Substitutions in a nanobody against a macro domain-containing protein

The surface that the nanobody covered on this macro domain-containing protein centred on one helix, where acidic side chains lay among proline, alanine and tyrosine residues. Neighbouring loops and part of a second helix completed the site. All structures and binding effects described here came from computation and would have to be checked by experiment.

Target sequence: MIFVFGSNLAGRHGKGAALHARQTYGAKYGVGVGPTGRAYAIPTKDEQIRTLPLECIAPYVTDFLAYARDNPHLEFAVTRIGCGLAGYMDVQIAPMFKAAPENCHLPDGWRSTHR

Starting nanobody: EVQLVESGGGLVQPGGSLRLSCAASGFTFSDYFMYWVRQAPGKGLEWVSEISPLSTYTKYPQSVRGRFTISRDNAKNTLYLQMNSLRPEDTAVYYCAKAMFVFVSGDFVRVIDVRGQGTLVTVSS

This is the structural model for those sequences.
């Protein structure tokens, strides 16, 4: 099970889900984007820990979904990226995961956001 | 301010190759989908390729699939298009473009935000 978490672009993994990824899933300090240990980092904050606009987060989610489709033998536990310290609501982030393949285990209610 | 500067165009014989470059500045290049689009003489814009921030997702129309390869170097803020097996119908001004996602009817769609001034590619038989 790969832990999918919201990161900052610097990979400073100092709080929240990012700290958990580093402590439990082997996410490496300094790696703020993509696969790292038994985790996958989706940036939701920039290198200065400022919240990224949704328009900057959505492209990284597209990369993650492509990675998940390319690795159907892996299982992904997707957290509510962007909805904690970054301050977005589920209704703003969940639509980005509309095309998630079945090996992505989304937060409760995110797959049913199709209305 | 966002700037995109294309280079590498020129005159080439059919069957030849060219590599286009696009130098980006004024935005966080590594966060965005990037596009190549082209405009042949007297024609509208035609999408040529797209690439996601980490290069995990690329896409091409049938007209160029297998011949053109988009790539990026996020450390250098540079987008590339490798064009092989060029044909006279590939003659066009080639543009680098920055995309943005917009919400339309509850979905994110990608649209072109900014494009450069273009670089001319001429494939002459």
């Amino acid at each position: 099970m790969i832990f999918v978490f919201g990161s900052n672009l610097a990979g400073r993994h100092g709080k929240g889900a990012a700290l958990h990824a580093r402590q439990t899933y082997g996410a490496k300090y300094g790696v703020g984007v993509g696969p790292t240990g038994r985790a996958y980092a989706i940036p939701t904050k920039d290198e200065q820990i400022r919240t990224l606009p949704l328009e900057c987060i959505a492209p990284y989610v597209t990369d993650f979904l492509a990675y998940a489709r390319d690795n159907p033998h892996l299982e992904f536990a997707v957290t509510r990226i962007g909805c904690g310290l970054a301050g977005y609501m589920d209704v703003q982030i969940a639509p980005m995961f509309k095309a998630a393949p079945e090996n992505c285990h989304l937060p409760d209610g995110w797959r049913s956001t199709h209305r | 301010e966002v700037q995109l500067v294309e280079s590498g165009g020129g005159l080439v014989q059919p069957g030849g190759s060219l590599r286009l470059s696009c130098a980006a500045s004024g935005f966080t290049f590594s966060d965005y989908f990037m596009y190549w689009v082209r405009q042949a003489p007297g024609k509208g814009l035609e999408w040529v390729s797209e690439i996601s921030p980490l290069s995990t997702y690329t896409k091409y129309p049938q007209s160029v699939r297998g011949r053109f390869t988009i790539s990026r170097d996020n450390a250098k803020n540079t987008l590339y298009l490798q064009m092989n097996s060029l044909r006279p119908e590939d003659t066009a001004v080639y543009y680098c473009a920055k995309a943005m996602f917009v919400f339309v009817s509850g979905d994110f769609v990608r649209v072109i935000d900014v494009r450069g001034q273009g670089t001319l590619v001429t494939v002459s038989s």

Residues were numbered sequentially along each chain, not by an antibody scheme. In the starting model, the binder's CDR1 lay against target E55, C56, P59, Y60 and T62. Its CDR2 gathered around target D63, which formed hydrogen bonds with binder S52, L54 and T56, while CDR3 reached across to target P95, M96 and K98. Each mutant was made from, and compared with, the best design so far, called the incumbent.

T56F was predicted to improve binding. In CDR2, threonine had hydrogen-bonded to target D63 and touched A66 and Y67. Phenylalanine gave up the side-chain bond, kept the backbone one and lay against target P35, D63 and Y67. Covering the proline and tyrosine rings probably outweighed the losses, which included a backbone hydrogen bond from binder S30 to target Y60. The mutant became the incumbent.

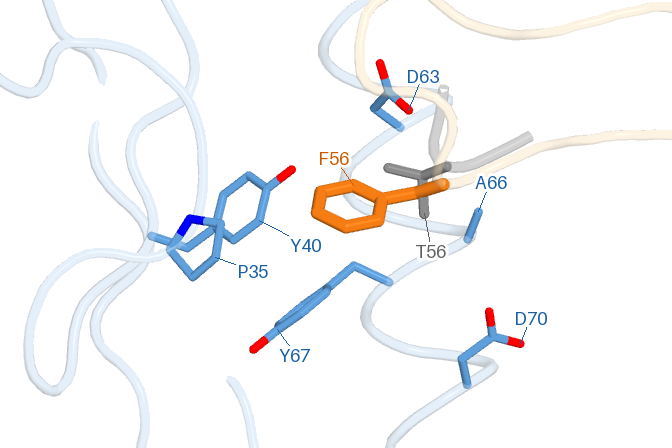
T56F beside target P35, D63, A66 and Y67, with the old side chain in gray, the new one in orange and target residues in blue. The close-ups each come from a single predicted structure, whose polar contacts are dashed; the text counts only contacts that most of the models share.

S52K/D107F scored far below the incumbent. Binder S52 had hydrogen-bonded to target D63, and D107 in CDR3 had formed a salt bridge with target K98. With both replaced, the nanobody could not be placed reliably. Either a crowded lysine or the lost charge pair could have been responsible.

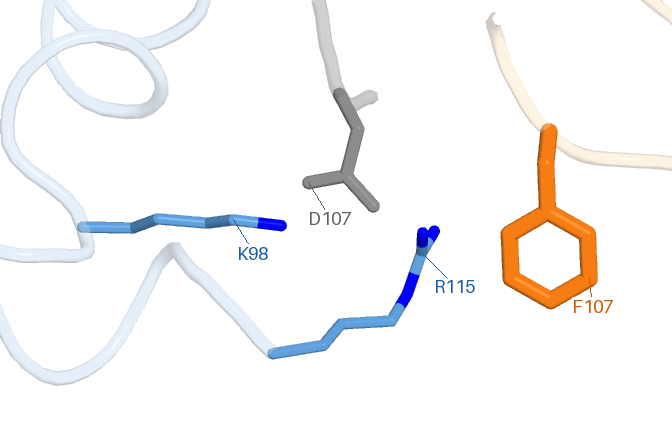
D107F near target K98 and R115, with the mutant overlaid on the incumbent's pose.

F56P was expected to reduce affinity sharply. No dependable binding mode emerged. Proline removed the aromatic ring that had covered target P35 and Y67. It also lacks an amide hydrogen and restricts the main chain, so it may have disrupted the backbone hydrogen bond to target D63.

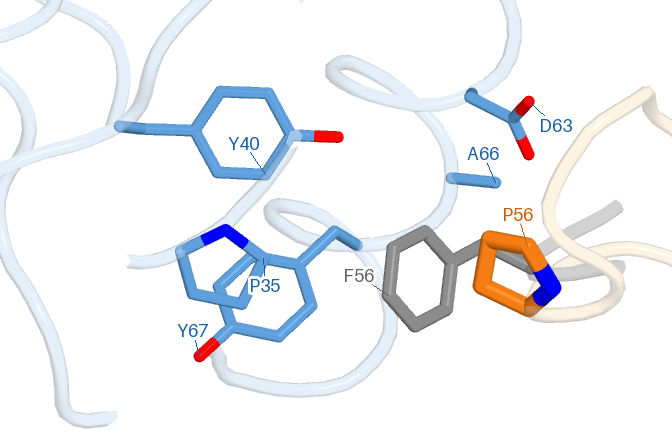
F56P superimposed on the incumbent's pose, with target P35, D63 and Y67.

With L54F, the modelled interaction became much weaker. This CDR2 leucine had rested on target V33 and D63 while its backbone bonded to D63. The mutant's position on the target was uncertain, possibly because a rigid ring fitted poorly in the space leucine had occupied.

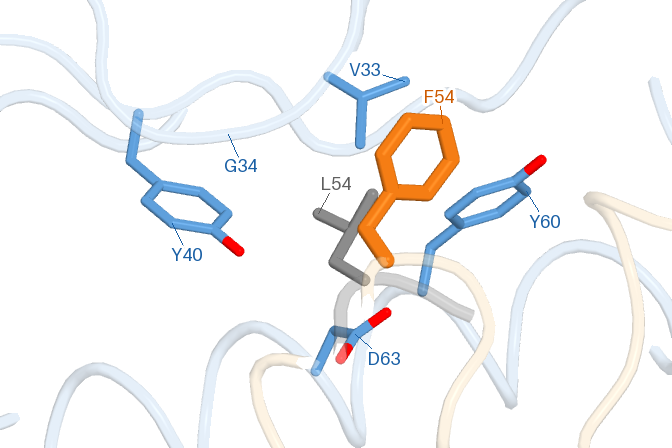
Binder L54F among target V33, G34, Y40, Y60 and D63.

T58I scored far above the incumbent. Neither threonine nor isoleucine at this CDR2 position made a lasting contact with the target, although binder S30 regained its backbone hydrogen bond to target Y60. An indirect effect on loop shape was possible, but the contacts did not explain so large a gain. T58I was carried forward with T56F.

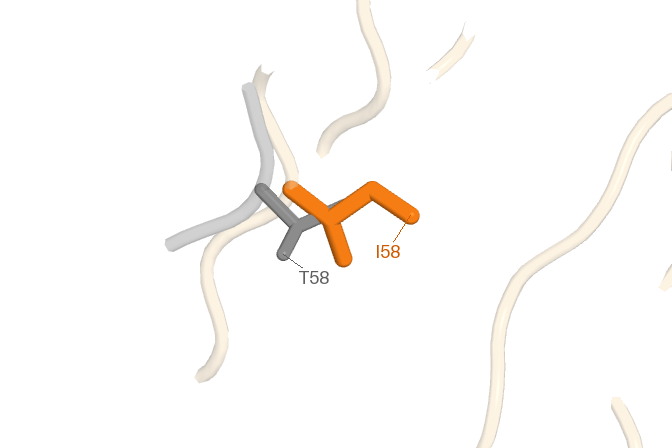
T58I, with no target residue near enough to be drawn.

S52R was predicted to impair binding severely. Arginine replaced serine's hydrogen bond to target D63 with a salt bridge, but the nanobody sat differently on the target. The long side chain probably could not fit the original arrangement, and pairing opposite charges did not compensate.

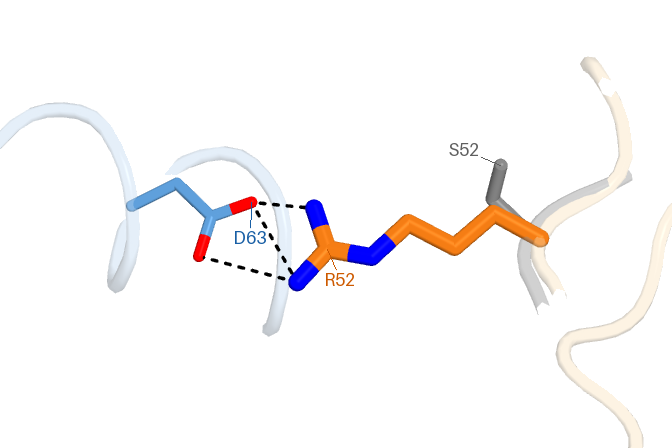
S52R and target D63, with the incumbent overlaid on the mutant's pose.

S52Y made the modelled interaction far weaker. Tyrosine retained a hydroxyl that could in principle bond to target D63, yet no convincing complex resulted. Together with the lysine and arginine mutants, this suggested that binder position 52 had room only for a short side chain.

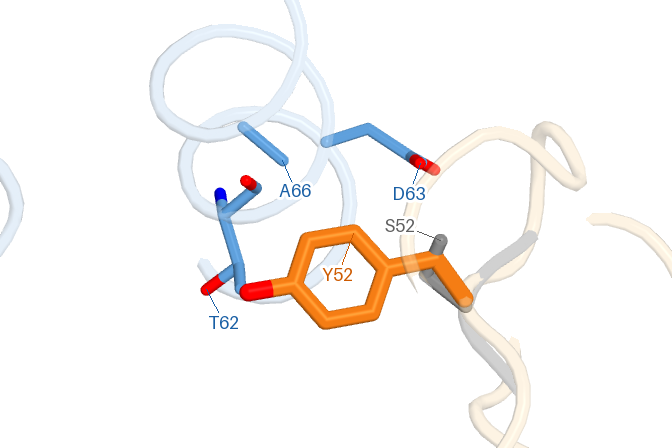
S52Y placed on the incumbent's pose, next to target T62, D63 and A66.

For F33M/P53S, a large drop in affinity was expected. In CDR1, F33 had covered target P59 and T62, whereas methionine reached only P59. In CDR2, serine kept proline's contact with target Y60 and added a backbone hydrogen bond to D63, but left P59. Thinner packing along the helix was a plausible cause, though the two substitutions were not tested separately.

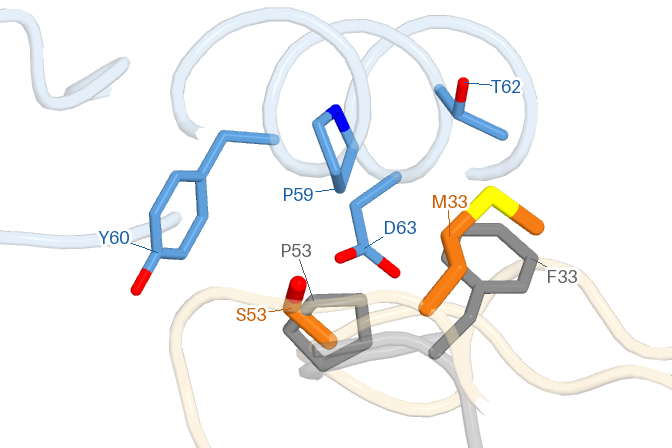
F33M and P53S against target P59, Y60, T62 and D63.

F108V scored well below the incumbent. The CDR3 phenylalanine had spanned target L54, A58 and M96, a nonpolar patch shared between two helices. Valine touched target P95 and M96 only, and seemed too short to bridge both sides.

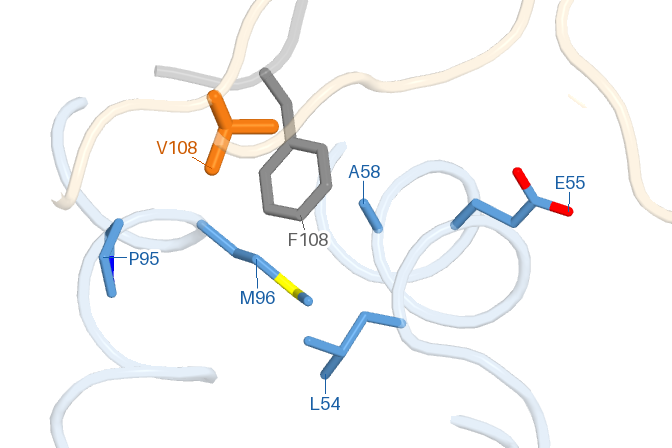
F108V with target L54, A58, P95 and M96.

S55Y was predicted to weaken binding greatly. Serine at this CDR2 position had only grazed target D63, and tyrosine did the same. The contacts offered no explanation for the loss.

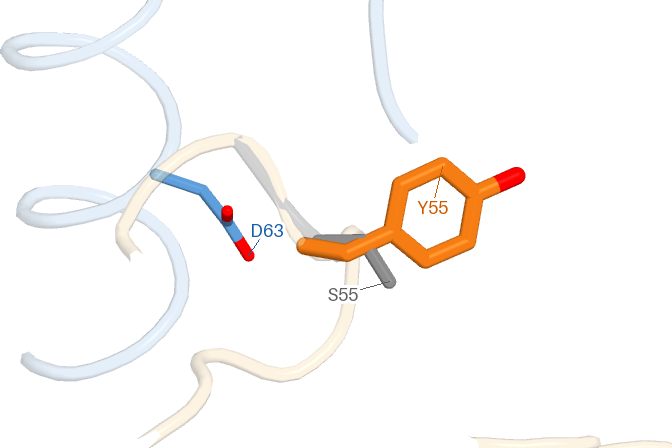
S55Y alongside target D63.

P53H/F56L fell far below the incumbent in predicted binding. Binder P53 had sat on target P59 and Y60, and binder F56 on target P35, D63 and Y67, but the mutant found no well-defined placement. Histidine may have crowded the helix, or leucine may have been a poor replacement for the aromatic face. Their effects could not be told apart.

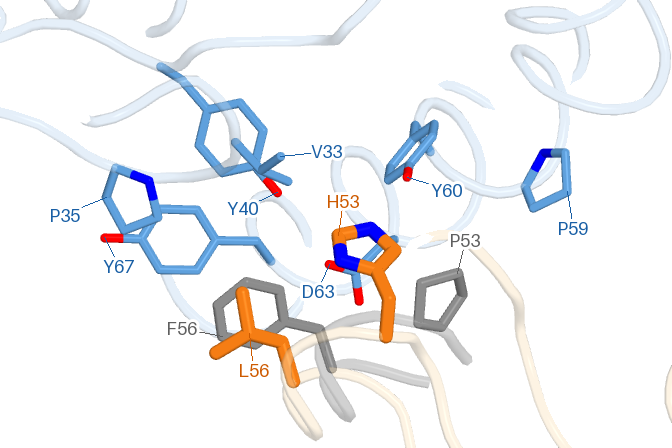
P53H and F56L near target P35, P59, Y60, D63 and Y67.

Y57W left predicted binding essentially unchanged. Both rings lay against target T62 and A66, so the larger indole apparently found nothing useful to add at this CDR2 position. The incumbent kept its tyrosine.

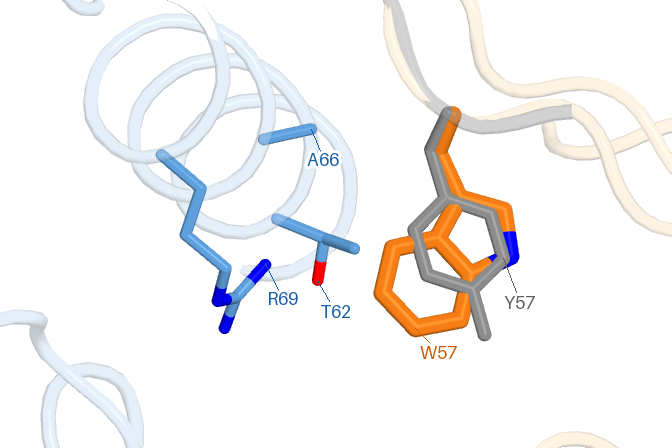
Y57W beside target T62, A66 and R69.

L54Q was expected to reduce affinity substantially. Glutamine preserved leucine's contacts with target V33 and D63, including the backbone hydrogen bond, so no missing contact accounted for the result. One possible cost was taking a polar amide out of water and setting it against valine.

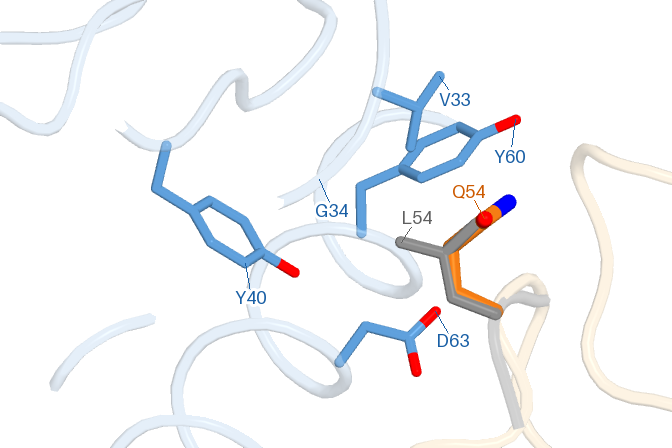
Binder L54Q with target V33, G34, Y40, Y60 and D63.

F101Y weakened the modelled interaction. The CDR3 ring stayed on target A58 and P59, and tyrosine added a contact with target E55 and a hydrogen bond to T62. The new bond may not have repaid the cost of stripping water from the hydroxyl.

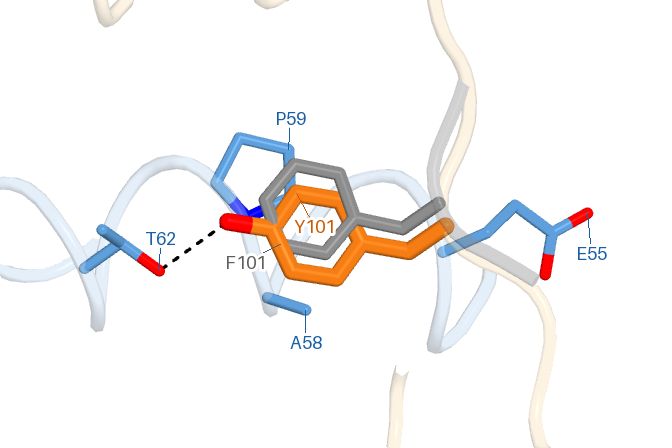
F101Y against target E55, A58, P59 and T62.

F101I was predicted to impair binding. Isoleucine touched target E55 instead of A58 and P59, while binder F108 slipped from target L54 and A58 toward P95. The penalty may have come from loosening the hold of both CDR3 residues on the central helix.

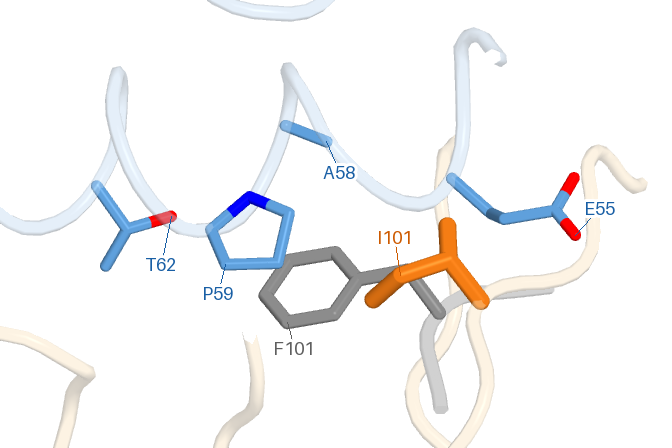
F101I in the vicinity of target E55, A58, P59 and T62.

L54F/F103Y scored much lower than the incumbent. Binder F54 kept target V33 and the backbone bond to D63, but its packing shifted from target D63 to Y60. In CDR3, tyrosine settled onto target P95, which F103 had only brushed. L54F alone had already fared badly on an earlier incumbent and was the likelier cause, while the effect of F103Y remained unknown.

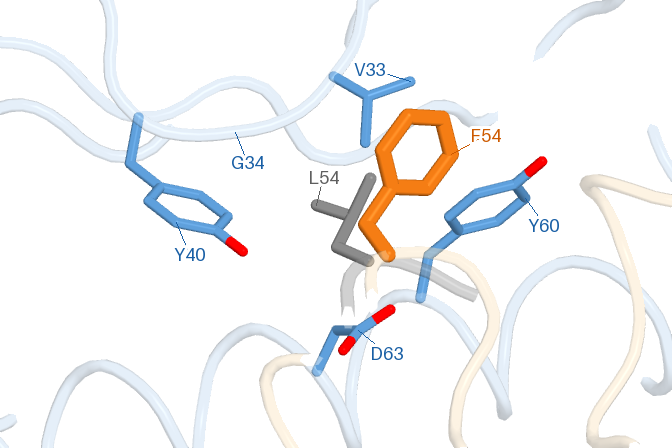
Binder L54F in the double mutant, near target V33, Y60 and D63.

With L54M/F56S, expected affinity dropped steeply. Methionine reproduced leucine's contacts with target V33 and D63. Serine held on to target D63 but lost P35 and Y67. That loss fitted the earlier benefit of an aromatic ring at binder position 56, although methionine could also have contributed.

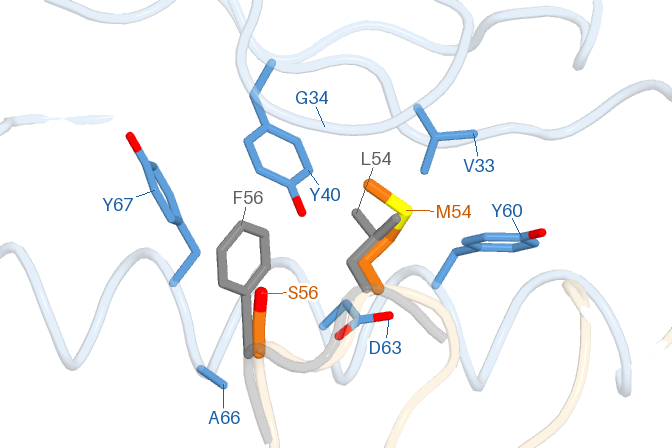
Binder L54M and F56S among target V33, Y60, D63, A66 and Y67.

D31Y/F101V was expected to enhance affinity. In CDR1, aspartate had touched and hydrogen-bonded to target Y60, whereas tyrosine lay on the nonpolar group of target L9, L52 and C56. Valine in CDR3 kept target P59 and exchanged A58 for E55. The new tyrosine packing was a plausible source of the gain, since other substitutions at binder position 101 had scored lower, but neither change was tested alone. Both were kept.

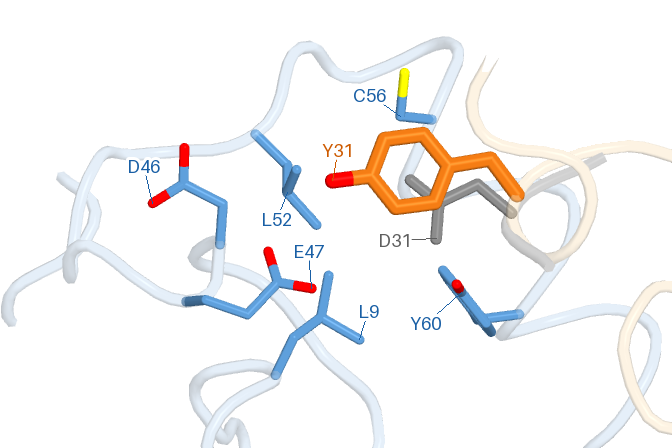
D31Y with target L9, L52, C56 and Y60.

The best design overall carried D31Y/T56F/T58I/F101V. It scored far above the starting nanobody, and its interface was predicted with confidence.

Final nanobody: EVQLVESGGGLVQPGGSLRLSCAASGFTFSYYFMYWVRQAPGKGLEWVSEISPLSFYIKYPQSVRGRFTISRDNAKNTLYLQMNSLRPEDTAVYYCAKAMVVFVSGDFVRVIDVRGQGTLVTVSS

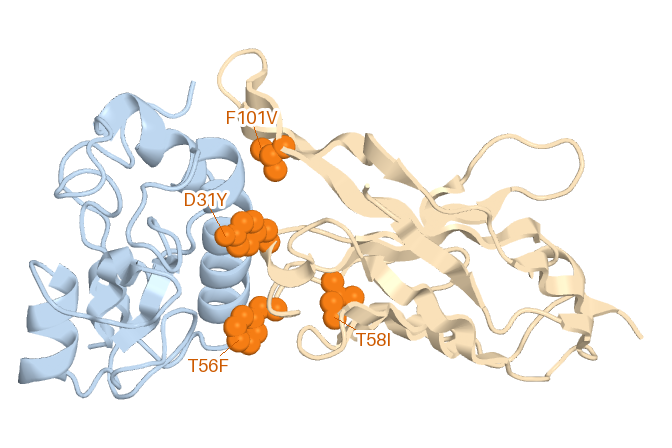
The whole final complex, with the target in pale blue, the binder in pale orange and the side chains that differ from the start as orange spheres.

The predictions favored a binder that held target D63 with hydrogen bonds and surrounded it with closely fitted nonpolar packing. In CDR2, this meant a small serine at 52, leucine at 54 against target V33, and phenylalanine at 56 over target P35 and Y67, with the backbone at 54 and 56 bonding to D63. Tyrosine and tryptophan served about equally at binder position 57, and isoleucine was preferred to threonine at 58 despite making no steady contact. Binder F33 and P53 covered the helix around target P59, and the large ring of binder F108 joined target L54 and A58 to P95 and M96, near the salt bridge from binder D107 to target K98. Binder Y31 and V101 were favored as a pair.

The predictions argued against long or bulky side chains at binder position 52, phenylalanine or glutamine at 54, tyrosine at 55, proline at 56, tyrosine or isoleucine at 101, and a side chain as small as valine at 108. A new salt bridge or hydrogen bond was not enough by itself to strengthen the modelled interaction, which appeared to depend more on how well each side chain fitted its place.